Interviewer: A tryptophan stands out on our target, a bacterial phosphoglycolate phosphatase, where it meets two helices of an 86-residue minibinder.

The target sequence is: MIYRFIILDFDGTLADSAAWTTRALIEGAERHGYRRLDEAGVEALRGLDNRAIIRSLGLPFWKLPGIARDMRRRMAAEAGSIPLFPGSAGMLEALADRGATLSIVTSNAEENVRRILGPALCRRIALMECGASLFDKARRLRRVLRRAGAPAEAAIALGDEVRDIEAAREAGIAAGAVAWGYATRDLLASRRPDFLFDRMEEVAGALLPLSPAPKPPPGSPGATAAAPPARE

The binder starts as: MKGIKLNPKEKEEATERHDEIFEKFFEFPKEELREATEEARRSGSPARGARVFFKLLFVLHDGAPGLTPDEREEMDELSELLEENE

Predicted starting complex, target first:
Amino acid sequence: MIYRFIILDFDGTLADSAAWTTRALIEGAERHGYRRLDEAGVEALRGLDNRAIIRSLGLPFWKLPGIARDMRRRMAAEAGSIPLFPGSAGMLEALADRGATLSIVTSNAEENVRRILGPALCRRIALMECGASLFDKARRLRRVLRRAGAPAEAAIALGDEVRDIEAAREAGIAAGAVAWGYATRDLLASRRPDFLFDRMEEVAGALLPLSPAPKPPPGSPGATAAAPPARE
Amino acid sequence: MKGIKLNPKEKEEATERHDEIFEKFFEFPKEELREATEEARRSGSPARGARVFFKLLFVLHDGAPGLTPDEREEMDELSELLEENE
């Protein structure tokens, strides 16, 4: 299969936002008055259910809407400090150089995406559907397909979480999982994506392989021999 | 927010009303909220435990599914009122 229409998630797929979110949570204790945590304490939150997380931080529920607004505002203000993963630019360039139409579907704000990518990489992106809610990704994928005029059989969505695999399937396109983001490789594999990538340099060759070996059919020995010289 | 000052009893009542509404957020259809947070919990080289917290916050921010528009507005107004009286 050749996938000329590639739709990418952003956070955890192209952008390494995890360091920012950890720092923001830790710094938020001073800003919002919840229990201070170090990085190990932040990681331990993974083991708690949603209500227990809030209780462990000592947060009354009424503070959560304000904290959520503040974290969105901080992310918008600090987008320039969120790096791409080291291989993201190379992967995007390799795909574009092989003729792919690249699009992004993300819950992140377009301003943030553009700041993190920078103008050179933004010029390689044909379509952006930013500000998508966590619950409408399949609809946004279908909208990108329509806007790009992309046949479903030539399209693939790449993402780092199970939700990305499920959204691709709901949108009727191939699912490519990337193992360098938030979800574990085993979890992604358990959902049987059409592709599962461990490293960014694998992606372009898998999705847009170079032409099949250009070999002349046997038995045409000189079919291209010489155009006779025009004159002289 | 009009600069309303709350005495301690009024703060307690506002908190109780806010929390009554907010509990419906945890009753939001289990699959959607669970899926939004369980992927982050299963992240094996994550990233950061912070992702679970941030997904919870962003589900709340994006619409607090499980609440009617009137409930969402009341919850937000109570949150702002309590914040002003902190």

How do they fit together?

Designer: That tryptophan is the target's W62, touched by binder helices 1 and 3. Binder helix 2 lies along a largely hydrophobic surface, and the loop before it reaches the target's R46 and Y182. Every structure and binding effect here is predicted by computation, and none is measured in a laboratory.

Interviewer: Call the best design so far the parent. What does F58->Y do in binder helix 2?

Designer: Computed binding stays about level, so the parent stands. Phenylalanine rests against the target's R72, whereas tyrosine only grazes its M75 and S107. The salt bridge from binder D62 to R72 also goes, without evident cost.

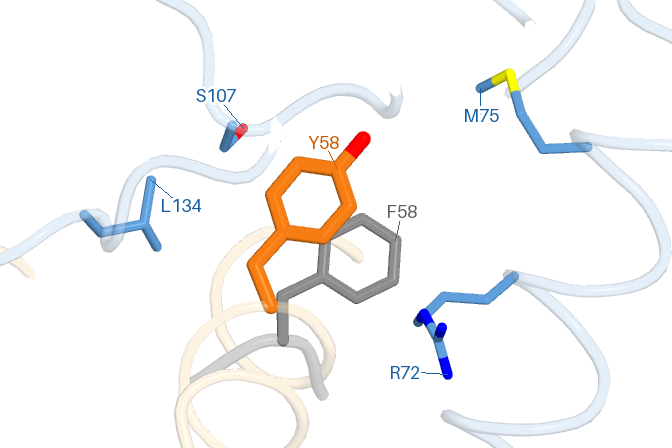
F58->Y near target R72, M75 and S107, with the old side chain gray, the new one orange and target residues blue. These views use one predicted model apiece and draw its polar contacts as dashes; the description keeps to bonds found in a majority of the models.

Interviewer: And R51->I, in the same helix?

Designer: There is no clear predicted change, and it is not kept. Isoleucine gives up arginine's salt bridge to target E161 but still touches target Y182, which suggests that this charge pair is dispensable.

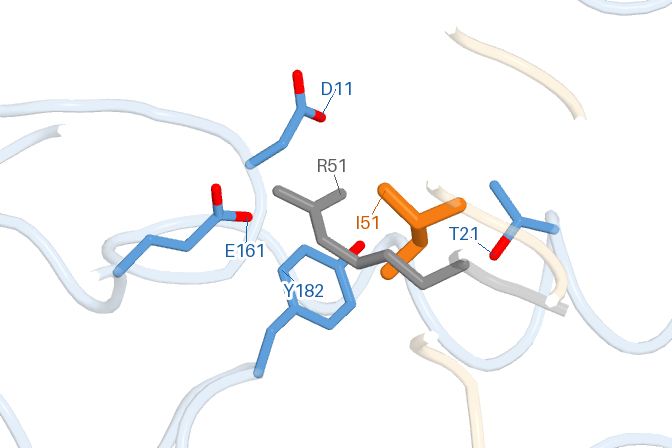
Binder R51->I beside target E161 and Y182.

Interviewer: What about P29->N in helix 1, with S45->H in the following loop?

Designer: That brings a large predicted gain, and this mutant becomes the parent. Position 29 has no steady target contact either way. Serine 45 only brushes target T184, while histidine hydrogen-bonds to the backbone of target G181 and lies against Y182. A ring with polar nitrogens plausibly suits that loop, though neither mutation is tested alone.

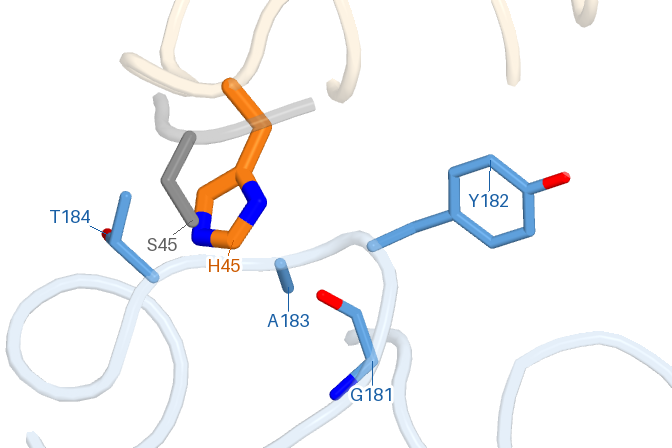
S45->H with target G181, Y182 and T184.

Interviewer: How does E39->D in helix 1 fare with H61->F in helix 2?

Designer: Computed binding goes down, so both are dropped. The shorter aspartate loses glutamate's hydrogen bond to the backbone of target V162 and touches L187 instead. Phenylalanine keeps the target's A68 and R72 but trades R69 for M71. Binder H45 also loses its hold on the target loop, so the cost has several possible sources.

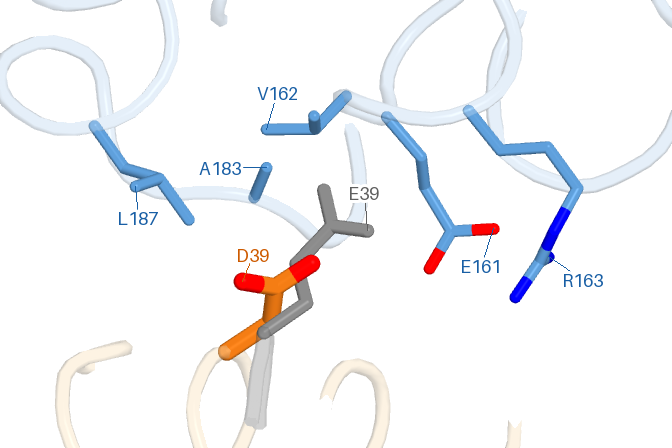
E39->D among target E161, V162, R163 and L187.

Interviewer: Take F22->Y in helix 1 and E80->V in helix 3.

Designer: The predicted loss is large, and the parent stays. Tyrosine meets the target's F61 and L64 as phenylalanine does, but brings a hydroxyl to that oily patch. Valine cannot keep glutamate's salt bridge to target R69. Either could be responsible.

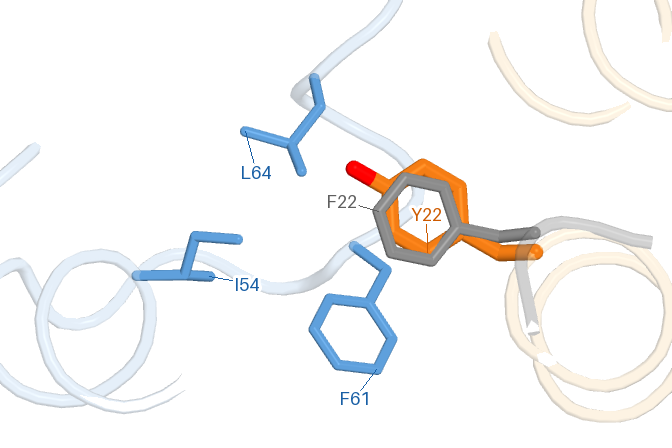
F22->Y beside target I54, F61 and L64.

Interviewer: What happens with F26->M, in helix 1?

Designer: Computed binding is essentially unchanged, as is the parent. Phenylalanine touches the target's N50 and R51, and the flexible methionine keeps only the latter. Binder H45 loses its loop contacts here too, so their loss does not always signal a penalty.

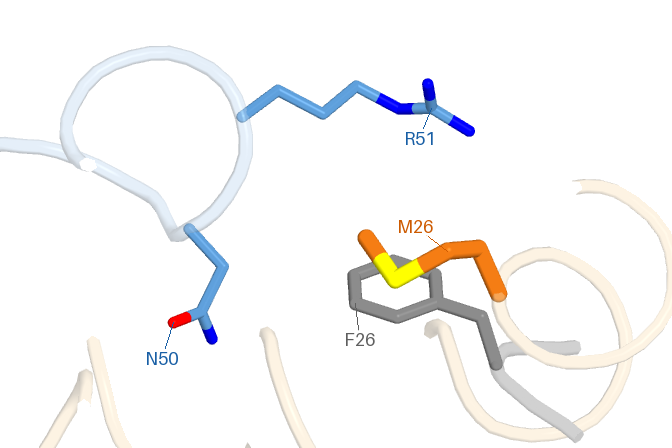
F26->M next to target N50 and R51.

Interviewer: And E32->G, further along that helix?

Designer: Computed binding goes up, making this the new parent. Glutamate's salt bridge to target R163 disappears, and glycine just skims the target's L134 and F135. Elsewhere, binder R48, K55 and L57 pick up target E161, L134 and L64, respectively. Glycine usually destabilizes a helix, but removing this side chain may let other residues settle closer.

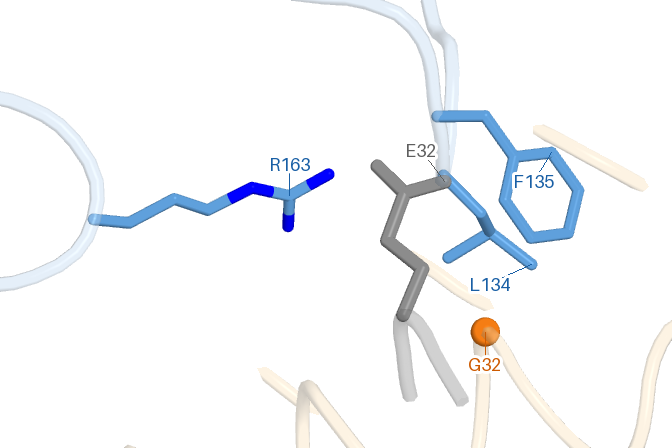
E32->G with target L134, F135 and R163.

Interviewer: What does L56->Q do in helix 2?

Designer: It gives a predicted loss and is set aside. Leucine sits against target N50, and glutamine keeps that contact while adding a hydrogen bond. Perhaps the bond does not repay the cost of stripping water from an amide. Binder S43 also loses its backbone hydrogen bond to target R46.

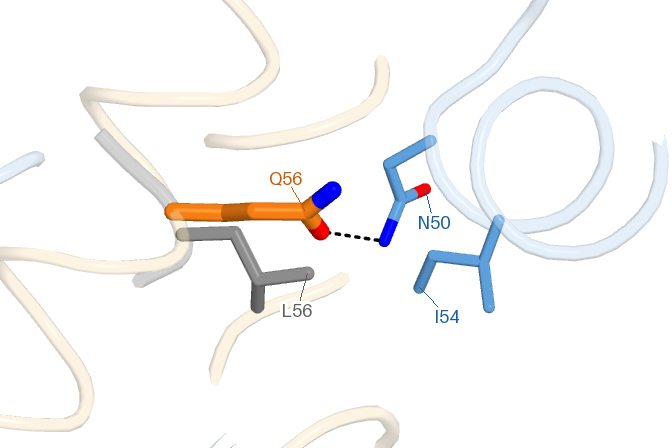
L56->Q near target N50 and I54.

Interviewer: How about E39->W in helix 1 with F54->D in helix 2?

Designer: Computed binding falls steeply, and neither is kept. Tryptophan touches target L187 but gives up the hydrogen bond to the backbone of R163. Binder F54 nestles among the target's W20, T21, A24, L25 and M71, while aspartate retains only T21 and pairs with R72. Putting a charge into that hydrophobic pocket is a likely cost, though the two effects cannot be separated.

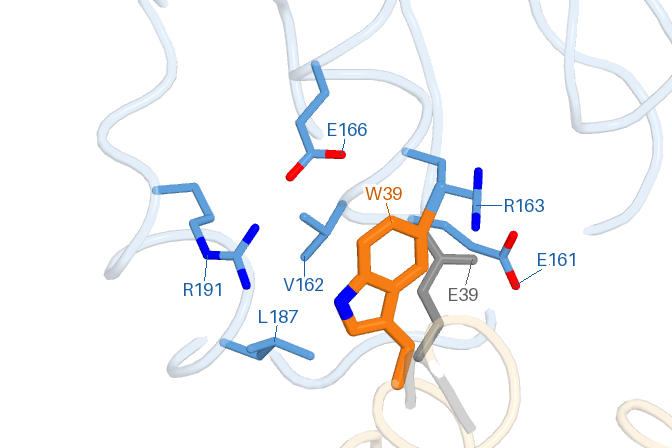
E39->W among target E161, R163 and L187.

Interviewer: Suppose F26->M comes with R48->A in helix 2.

Designer: This is a predicted gain, and both enter the parent. Methionine again keeps only target R51. Alanine still touches target R46, but loses arginine's contact with Y182 and its salt bridge to E161. Since F26->M alone is neutral in an earlier parent, R48->A is the likelier contributor. The contacts do not explain why the smaller residue would help.

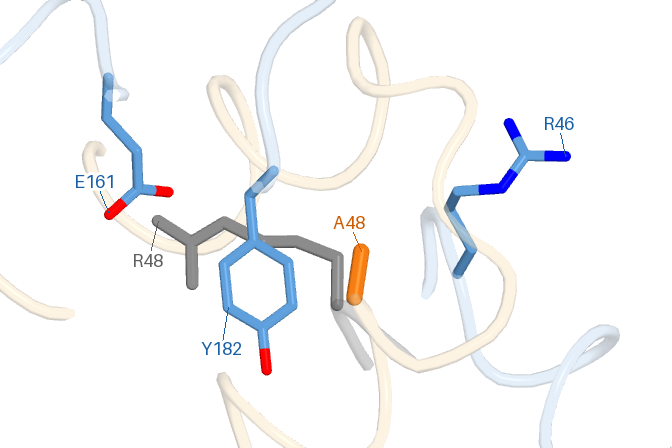
R48->A beside target R46, E161 and Y182.

Interviewer: What comes of T15->I and F22->M, both in helix 1?

Designer: Computed binding holds steady, so the parent is retained. Isoleucine leans on target W62, which threonine hardly reaches. Methionine keeps target F61 but lets go of L64. The effects may offset each other, or both may be small.

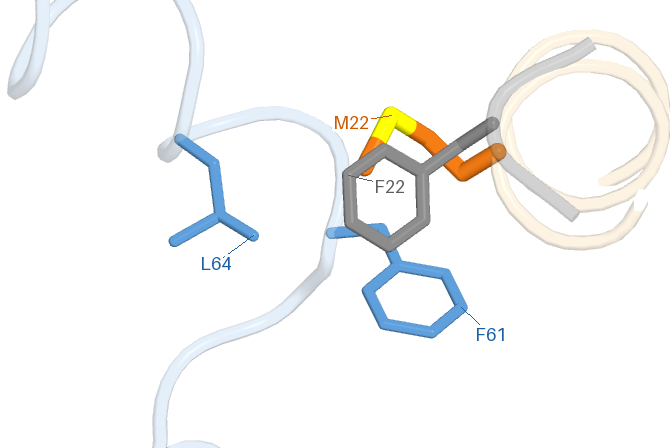
F22->M with target F61 and L64.

Interviewer: And L33->K in helix 1 with L82->Q in helix 3?

Designer: Computed binding drops, and both leucines stay. Position 33 still touches target L134, and position 82 still touches target W62. Those hydrophobic partners probably prefer leucine to a charged or polar neighbor, but the pair does not show which mutation matters.

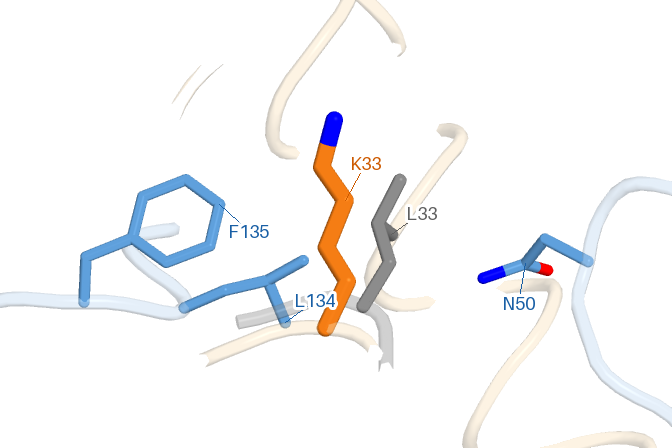
L33->K near target N50, L134 and F135.

Interviewer: What about E23->L in helix 1 and K55->G in helix 2?

Designer: The prediction is neither a gain nor a loss, and they are not carried forward. Leucine exchanges a salt bridge with target R51 for contact with target F61. Glycine loses lysine's bridge to target E161, but also removes a positive charge close to target R163, which may compensate.

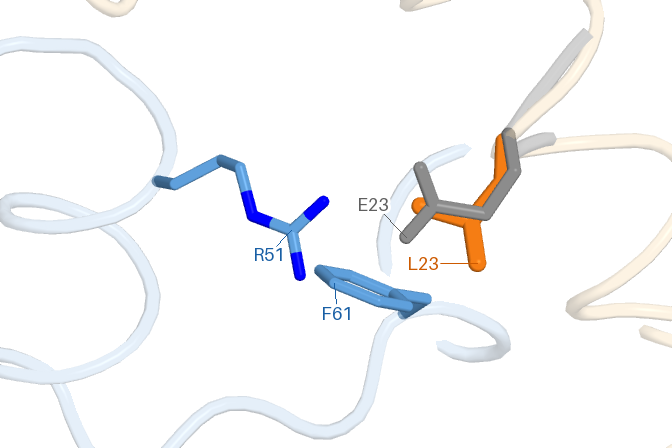
E23->L beside target R51 and F61.

Interviewer: How does S79->V fare in helix 3?

Designer: It leaves computed binding about where it is, and serine stays. Valine has no hydroxyl to bond with the backbone of target W62, but it keeps the contact with target P65. That hydrogen bond appears to be optional.

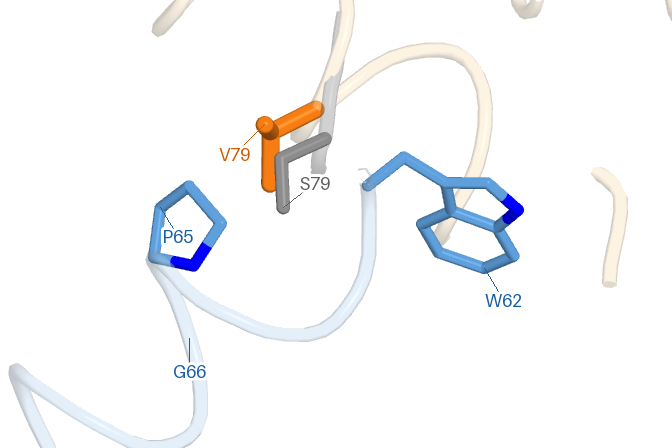
S79->V with target W62, P65 and G66.

Interviewer: Consider S43->K in the loop, with V59->M in helix 2.

Designer: The pair brings a predicted loss and is dropped. Lysine keeps the backbone hydrogen bond to target R46 and adds a salt bridge to target E161, but loses serine's bond to the backbone of Y182. Valine fits against the target's A132, S133 and L134, whereas methionine finds no steady partner. Both places may suit short side chains.

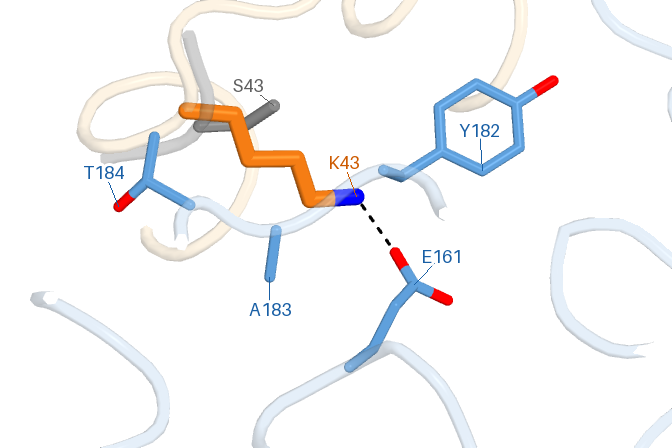
S43->K among target E161, Y182 and A183.

Interviewer: What do E39->R in helix 1 and D62->F in helix 2 do?

Designer: Computed binding goes down sharply, so the parent stands. Arginine pairs with target E161, replacing an apparent repulsion, yet loses the hydrogen bonds to the backbone of V162 and R163. Phenylalanine still touches the target's R72 and A132, without aspartate's salt bridge to the former or hydrogen bond to the latter. The lost polar contacts may together outweigh the new charge pair.

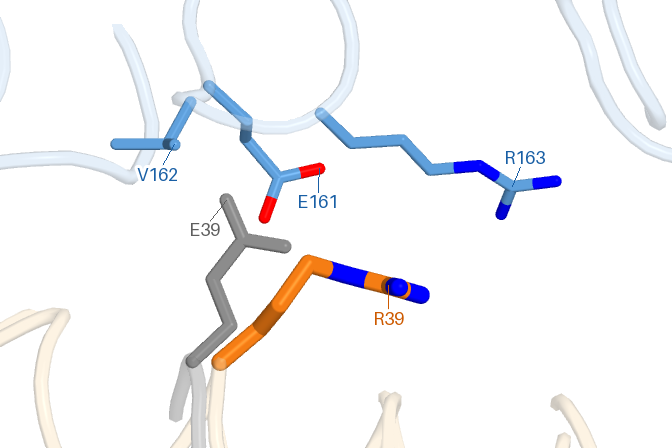
E39->R beside target E161, V162 and R163.

Interviewer: And H45->S in the loop with A48->R in helix 2?

Designer: Restoring these starting residues causes a large predicted loss, so H45 and A48 stay. Position 45 still touches target Y182 and position 48 target R46, so their own contacts explain little. Binder N29, P46 and V59 each lose a contact, hinting at a wider shift in fit.

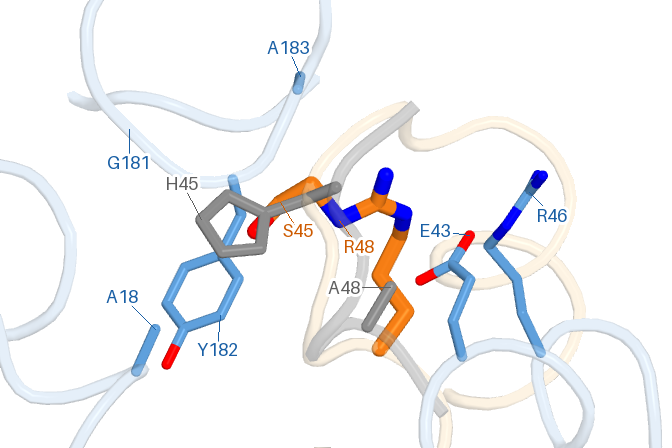
H45->S and A48->R with target E43, R46, G181 and Y182.

Interviewer: What does T37->E do in helix 1?

Designer: Computed binding is much the same, and it is not adopted. Both residues touch target D49. Glutamate adds hydrogen bonds to target N50 but brings a negative charge close to D49, and those effects may cancel.

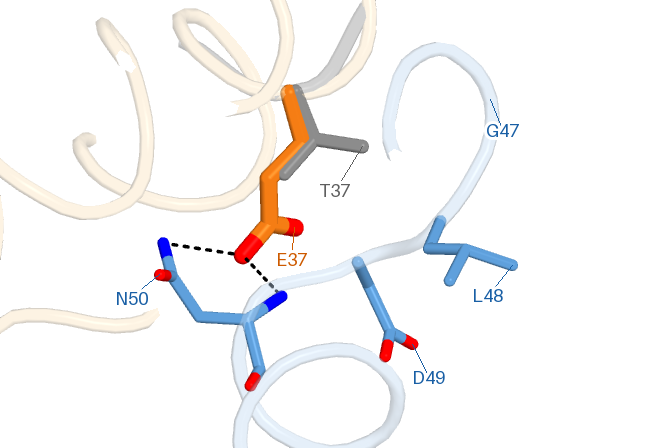
T37->E near target D49 and N50.

Interviewer: Which design comes out best overall?

Designer: The one carrying F26->M, P29->N, E32->G, S45->H and R48->A. It shows a large predicted gain over the start, and its interface is modelled with confidence.

Its sequence is: MKGIKLNPKEKEEATERHDEIFEKFMEFNKEGLREATEEARRSGHPAAGARVFFKLLFVLHDGAPGLTPDEREEMDELSELLEENE

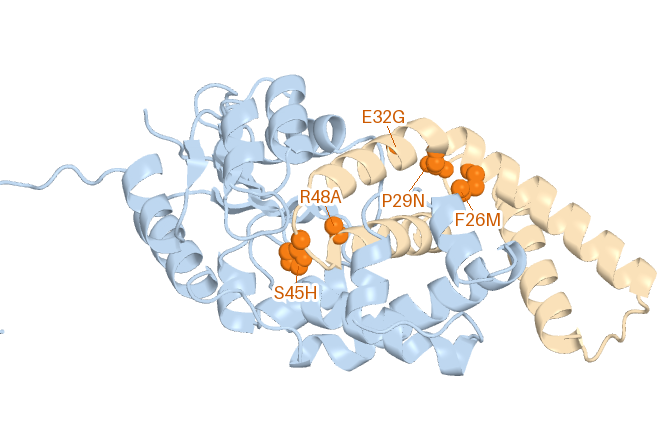
The whole final complex, with the target pale blue, the binder pale orange and side chains that differ from the start as orange spheres.

Interviewer: So what does this target want from a binder?

Designer: The predictions favor a hydrophobic face on binder helix 2, with F54 in the pocket by target W20, supported by binder F53 and L57, a leucine at 56 and a compact valine at 59. They also favor nonpolar side chains at binder positions 22, 33 and 82, facing target F61, L134 and W62, respectively. Near the target's Y182 and R46, they prefer histidine at 45 together with alanine at 48, and at 32 glycine does better than glutamate.

Among polar contacts, they favor keeping binder E39, S43 and D62, all of which hydrogen-bond to the target's backbone. Much of this evidence comes from paired mutations, so individual roles remain inferences. The predictions argue against putting polar groups on the hydrophobic patches, and against giving up a close fit or a backbone hydrogen bond for a salt bridge to target E161.